The target was a DUF2267 domain-containing protein from Catalimonadaceae.

Target sequence: MEKAMKTLQKLDKHVIYLNELVLQVASNLKHPDDVNCAERAINAVLLSVRNCLNFEQSIKFLNYLPLPFKAIYIKDWHIDDRVPEKIESMNEFIDEVFRLDPGLCQNDYKDRDAIKQAVKAVFKVIGLHVSNADLRKELMFLPDDLRLYLEAEGVAIKSNEMDSSVWLS

Starting minibinder sequence: SREEYFELVLGLVEDYIEDVKEAIEEAESGKEDLEDLLESLEDLREDLKEAGEDEDMDDDDVFDVLDEVLQDLQIFYEAFSYILASQ

Modelled complex:
Amino acid sequence: MEKAMKTLQKLDKHVIYLNELVLQVASNLKHPDDVNCAERAINAVLLSVRNCLNFEQSIKFLNYLPLPFKAIYIKDWHIDDRVPEKIESMNEFIDEVFRLDPGLCQNDYKDRDAIKQAVKAVFKVIGLHVSNADLRKELMFLPDDLRLYLEAEGVAIKSNEMDSSVWLS
Amino acid sequence: SREEYFELVLGLVEDYIEDVKEAIEEAESGKEDLEDLLESLEDLREDLKEAGEDEDMDDDDVFDVLDEVLQDLQIFYEAFSYILASQ
Repeated sequence: MEKAMKTLQKLDKHVIYLNELVLQVASNLKHPDDVNCAERAINAVLLSVRNCLNFEQSIKFLNYLPLPFKAIYIKDWHIDDRVPEKIESMNEFIDEVFRLDPGLCQNDYKDRDAIKQAVKAVFKVIGLHVSNADLRKELMFLPDDLRLYLEAEGVAIKSNEMDSSVWLS
Repeated sequence: SREEYFELVLGLVEDYIEDVKEAIEEAESGKEDLEDLLESLEDLREDLKEAGEDEDMDDDDVFDVLDEVLQDLQIFYEAFSYILASQ
């Protein structure tokens, strides 16, 4: 652990890839020029997923994230905080996003539709980096109405994927 | 159980090691930096295994080690992202 910290301290940190992901998220929001809203959406949505999943589910989800999102997902993560929140619906998930960042998209902070758009935007960008079959598996651990919303919006939709037939075997 | 959490974190470290090894095989530049990252990850894996074999640690001590490993992995994800972006 100490050796790992010393190695990283010798390498300058540059988060070029994170900026590209932030811009991709922003392009899926109502105000695509609001880069700050996109950055805050990434943080709040990823942490809401972390609070919704147990530790095993989080480890599986983490493997599908692009590297900058992995870093955000595990930042300040403490094992004793792993107990899942009782988030059993899309509305409760949206409430968690709001709780973690009440100022998200400040002009629209009472607009639950703006938060729904932020959730969709983050998951659409995640979907660019993982197979639909793998992402669909992870969505099964989220509330059913949230999963159905994301699927209706084009996230992890079933298509000509090699893995879809394996579930029936 | 603490063994279950240990196995999950160890698996995460091992998966990351495989990702870095693959990047080394494909690297056109920055191979020395990737090899340094790999060495750091292998050291982290060995430290984690040693902690998991320590029967004198209580659950709080084990969770503290796992939290530190996750903090190191967070830093290593950022380093790896930087190295790949520099390709």

All structures and effects on binding described here were computational predictions, not measurements.

In trial 1, the binder swap E78->R left the ranking essentially unchanged. Glutamate had rested against target A71, and arginine kept that contact while reaching target L8. The position appeared to tolerate either charge, perhaps because both side chains offer a nonpolar stem. The starting design remained the baseline.

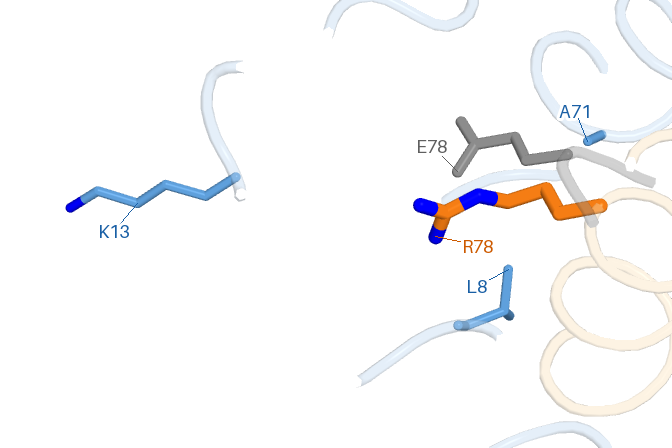
E78->R with target L8, K13 and A71, showing the old side chain in gray, the new one in orange and target residues in blue. The close-ups each come from a single predicted structure, whose polar contacts are dashed; the description keeps to bonds found in a majority of the models.

Trial 2 introduced L70->M in the binder's third helix, and the modelled interface improved. Leucine had contacted target W77, whereas methionine also reached F55, I74 and I79. Its longer, flexible side chain probably fitted this hydrophobic patch more fully, outweighing the loss of contacts from binder D72 and F76 to target M1 and A4. This variant became the baseline.

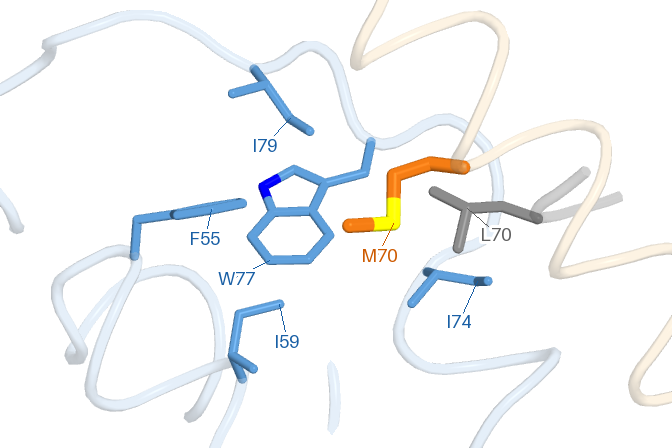
L70->M with target F55, I59, I74, W77 and I79.

Trial 3 combined E78->D with L84->V and ranked lower. Glutamate had lain against target H14 and A71, but aspartate only grazed A71. Valine lost leucine's marginal contact with target L67, and the binder repositioned. Shorter side chains may have left too little contact, although neither swap was tested alone. Both were discarded.

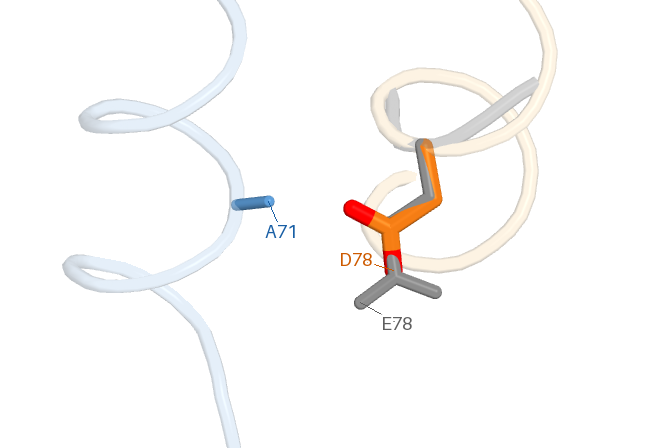
E78->D with target A71, with the old binder superimposed on the new pose.

With Y5->F and F76->I in trial 4, the modelled interface deteriorated sharply. In the first helix, Y5 had contacted target F55 and I79 and hydrogen-bonded to the D80 backbone. Phenylalanine, lacking the hydroxyl, retained only F55. Isoleucine brushed target A4, where F76 had made no consistent contact. The binder also moved, and its D67 lost a hydrogen bond to target H78. The decline could not be assigned to either swap, and neither was kept.

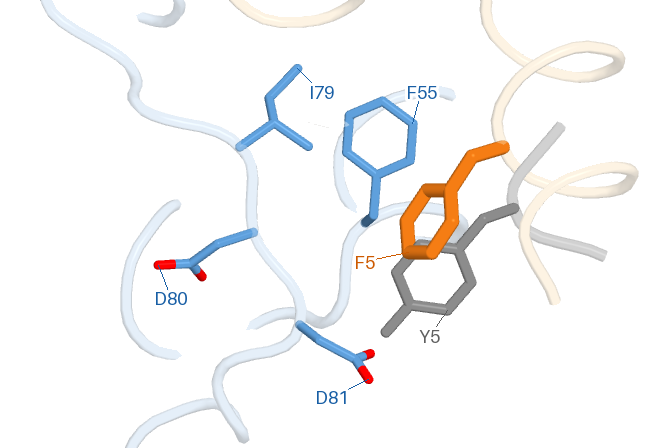
Y5->F with target F55, I79, D80 and D81.

The pair E32->K and Y77->M ranked lower in trial 5 and was dropped. Position 32, in the second helix, had no lasting target contact in either form. Methionine preserved tyrosine's contacts with target L67, K70, A71 and I74, but binder L12 lost target I59 and L62, and binder M70 lost target F55. A rigid ring at 77 may support the surrounding packing better, though an effect of E32->K could not be excluded.

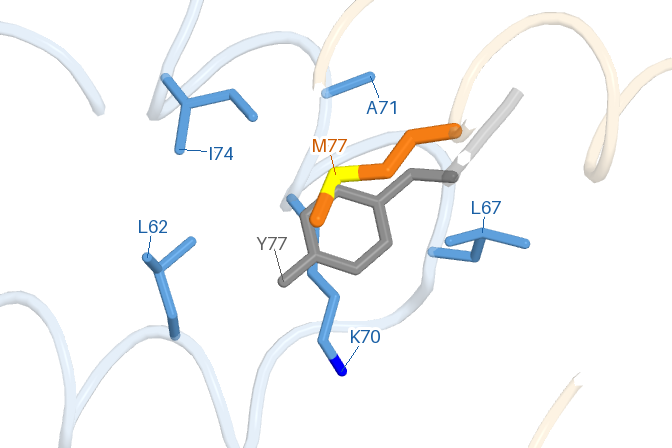
Y77->M with target L62, L67, K70, A71 and I74.

Trial 6 paired Q74->H with Y77->H and ranked far lower, so the baseline stood. Binder Q74 had lain against target A71, I74 and K75, beside the patch covered by Y77. The variant could not be placed reliably, leaving its contacts unknown. Histidine is smaller and more polar than tyrosine and plausibly suited that largely nonpolar patch poorly, but either swap could have contributed.

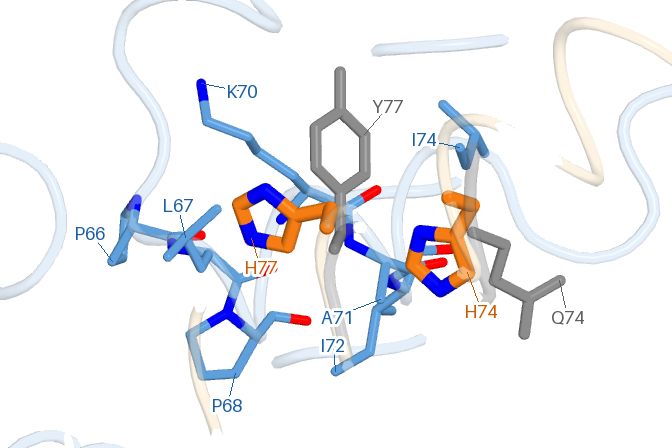
Q74->H and Y77->H with target L67, K70, A71, I74 and neighbors, with the variant superimposed on the earlier pose.

In trial 7, D33->G and Y77->W made the modelled interface deteriorate, and neither was retained. Position 33 formed no stable target contact before or after. Tryptophan kept target L67, K70 and I74 but exchanged A71 for L62, which binder L12 no longer reached. The larger ring may have crowded the site, or glycine may have destabilized the second helix.

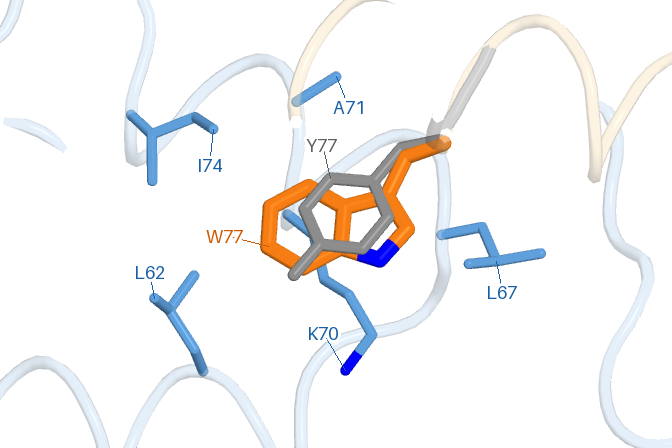
Y77->W with target L62, L67, K70, A71 and I74, with the old binder superimposed on the new pose.

Trial 8 tested Q74->Y alone, which ranked lower and was set aside. Tyrosine met the same target residues as glutamine, A71, I74 and K75, but the binder settled differently and its E78 lost target A71. The ring thus added bulk without finding new partners, which may have disturbed the fit in this background.

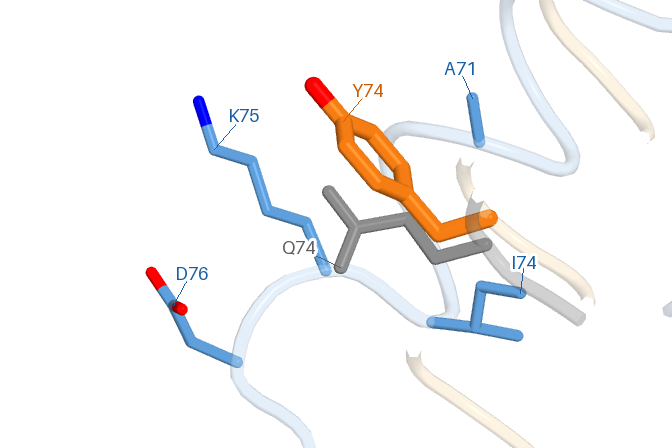
Q74->Y with target A71, I74, K75 and D76.

The swap E25->K in trial 9 had no appreciable effect on the ranking. Neither side chain at this first-helix position engaged the target, consistent with a charge reversal away from the interface mattering little. The baseline was unchanged.

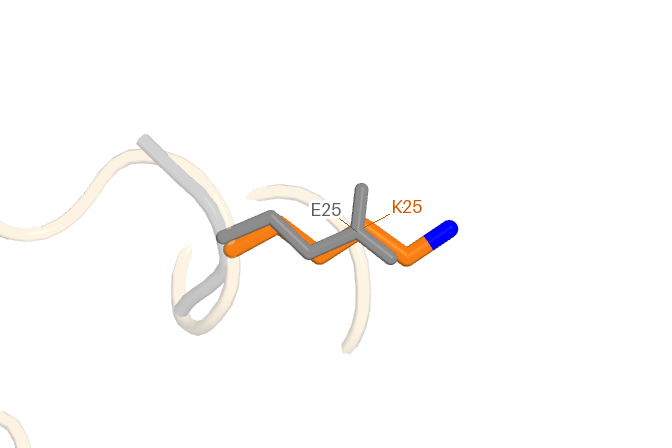
E25->K, with no target residue near enough to be shown.

For E4->L in trial 10, the modelled interface deteriorated. Glutamate had made no persistent contact, and leucine only skimmed target E56, an acidic partner offering little to a hydrophobic side chain. Binder D67 also lost its hydrogen bond to target H78, though the contacts did not clearly explain the decline. The swap was discarded.

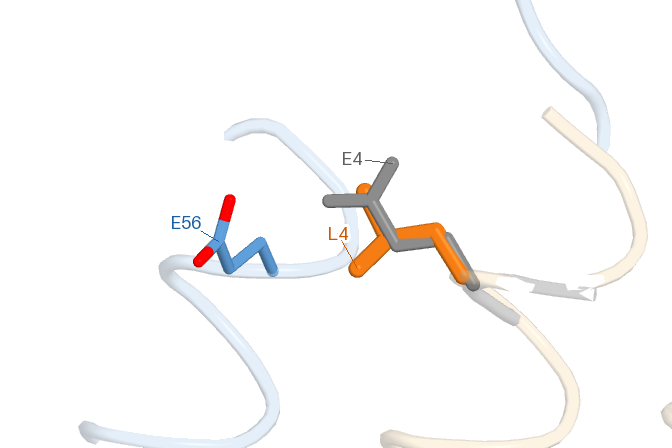
E4->L with target E56.

Trial 11, E78->F, ranked level with the baseline and was not adopted. Phenylalanine kept glutamate's contacts with target H14 and A71 and added Y17 and P68, while binder I75 gained target A4 and L8 and binder F76 gained A4. The loss of the hydrogen bond between binder D67 and target H78 may have offset this broader nonpolar contact.

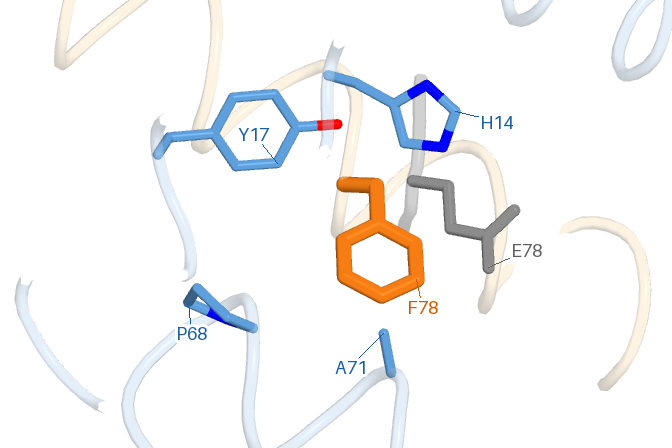
E78->F with target H14, Y17, P68 and A71.

Trial 12 combined Y77->F with E78->L, and the modelled interface improved. Phenylalanine retained all of tyrosine's partners and added target L62, which binder L12 relinquished. Leucine kept target A71 and traded H14 for L8 and Y17. In the second helix, binder D36, L37 and S40 gained target K3, A4 and M1, respectively. Removing a hydroxyl and a charge probably suited this nonpolar surface, although the swaps' separate contributions were unresolved. Both joined M70 in the new baseline.

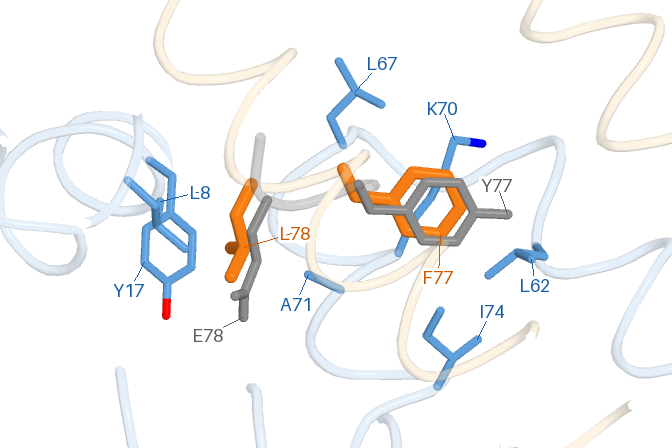
Y77->F and E78->L with target L8, Y17, L62, L67, K70, A71 and I74.

In trial 13, Y5->K with Q74->Y left the ranking about where it was, and the pair was not kept. Lysine held target F55 but lost I79, and binder L8 lost target F55 and I59. Tyrosine at 74 again reproduced glutamine's contacts. These did not explain why the decline seen in trial 8 was absent, but the penalty seemed to depend on context.

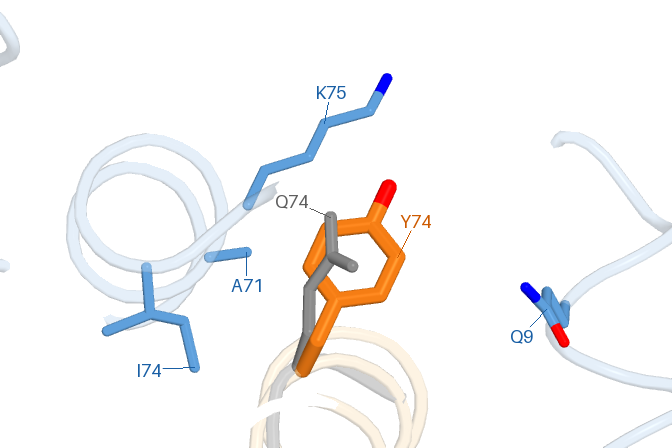
Q74->Y with target Q9, A71, I74 and K75.

Trial 14 joined F63->Y to Q74->Y and ranked lower, leaving the baseline in place. Y63, in the third helix, contacted target I79, D80 and D81 as phenylalanine had, and position 74 also kept its partners. Binder F76 gained target A4, but the second-helix contacts acquired in trial 12 disappeared, a possible reason for the decline.

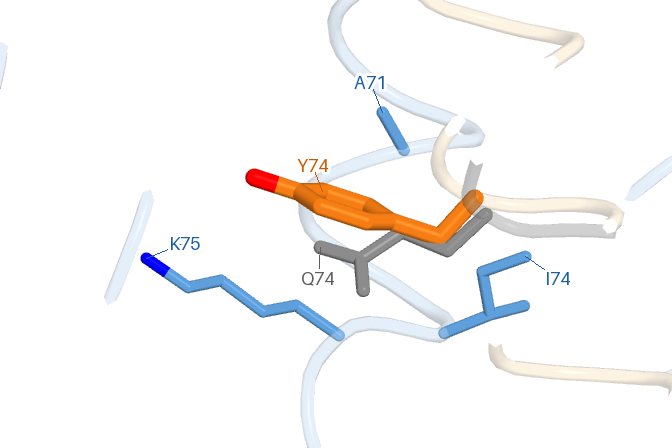
Q74->Y with target A71, I74 and K75.

The ranking held steady with Y5->K and F63->Y in trial 15, and neither was carried forward. Lysine kept target F55 and I79 and formed a hydrogen bond to the D80 backbone. Y63 retained target I79 and D80 but lost D81, while binder F77 lost target L62. Tyrosine at 63 was therefore tolerated here, which pointed tentatively to Q74->Y or the particular combination as the liability in trial 14.

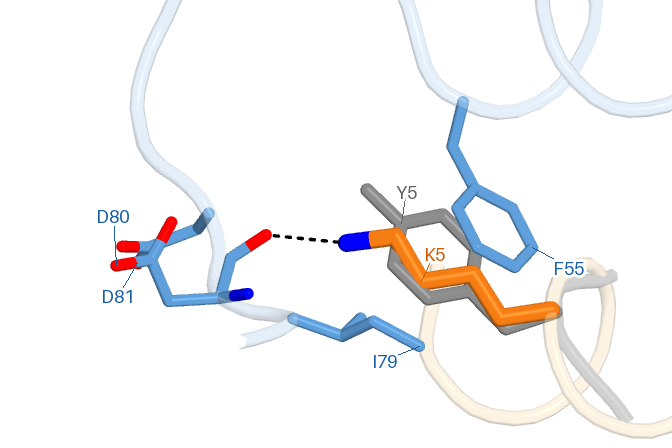
Y5->K with target F55, I79, D80 and D81.

Trial 16 tested Y5->K alone, and the modelled interface neither improved nor deteriorated appreciably. Lysine kept target F55 and lost I79, while binder A85 gained target Y17. The lysine's hydrocarbon stem could apparently stand in for the ring on this baseline, which was retained.

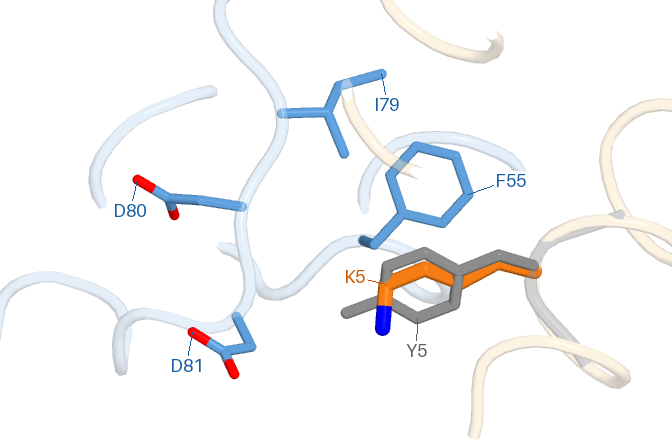
Y5->K with target F55, I79, D80 and D81.

The best design was that of trial 12, carrying L70->M, Y77->F and E78->L. It ranked far higher than the starting design, and its interface was predicted with confidence.

Final sequence: SREEYFELVLGLVEDYIEDVKEAIEEAESGKEDLEDLLESLEDLREDLKEAGEDEDMDDDDVFDVLDEVMQDLQIFFLAFSYILASQ

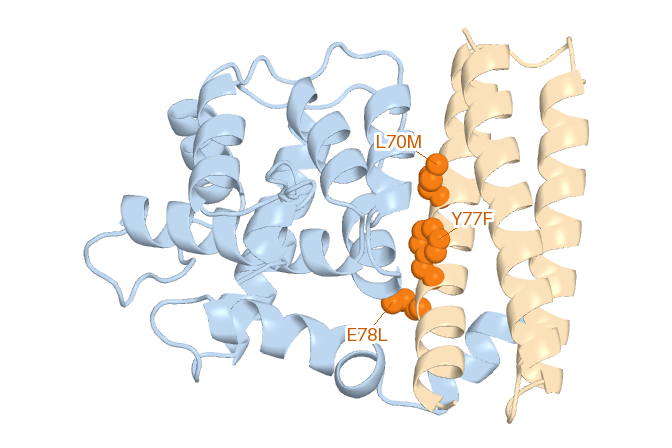
The final complex, with the target in pale blue, the binder in pale orange and side chains differing from the start as orange spheres.

Overall, the predictions favored well-fitted hydrophobic side chains along the binder's third helix. Methionine at 70, against target F55, I74, W77 and I79, was the only swap shown to help on its own. Phenylalanine at 77, against target L62, L67, K70, A71 and I74, was favored together with leucine at 78, against target L8, Y17 and A71.

Around this core, the modelled interface used glutamine at 74, an aromatic ring at 63 against target I79 to D81, and a hydrogen bond from binder D67 to the target I79 backbone. In the first helix, tyrosine or lysine at 5 covered target F55 alongside the nonpolar L8 and V9. In the second, acidic D36 and E39 formed salt bridges with target K3, although these were never varied.

The predictions disfavored leucine at 4 and gave no reason to put tyrosine at 74. With less certainty, because each was tested alongside another swap, they also argued against methionine, histidine or tryptophan at 77, histidine at 74, aspartate at 78, and the pairing of Y5->F with F76->I.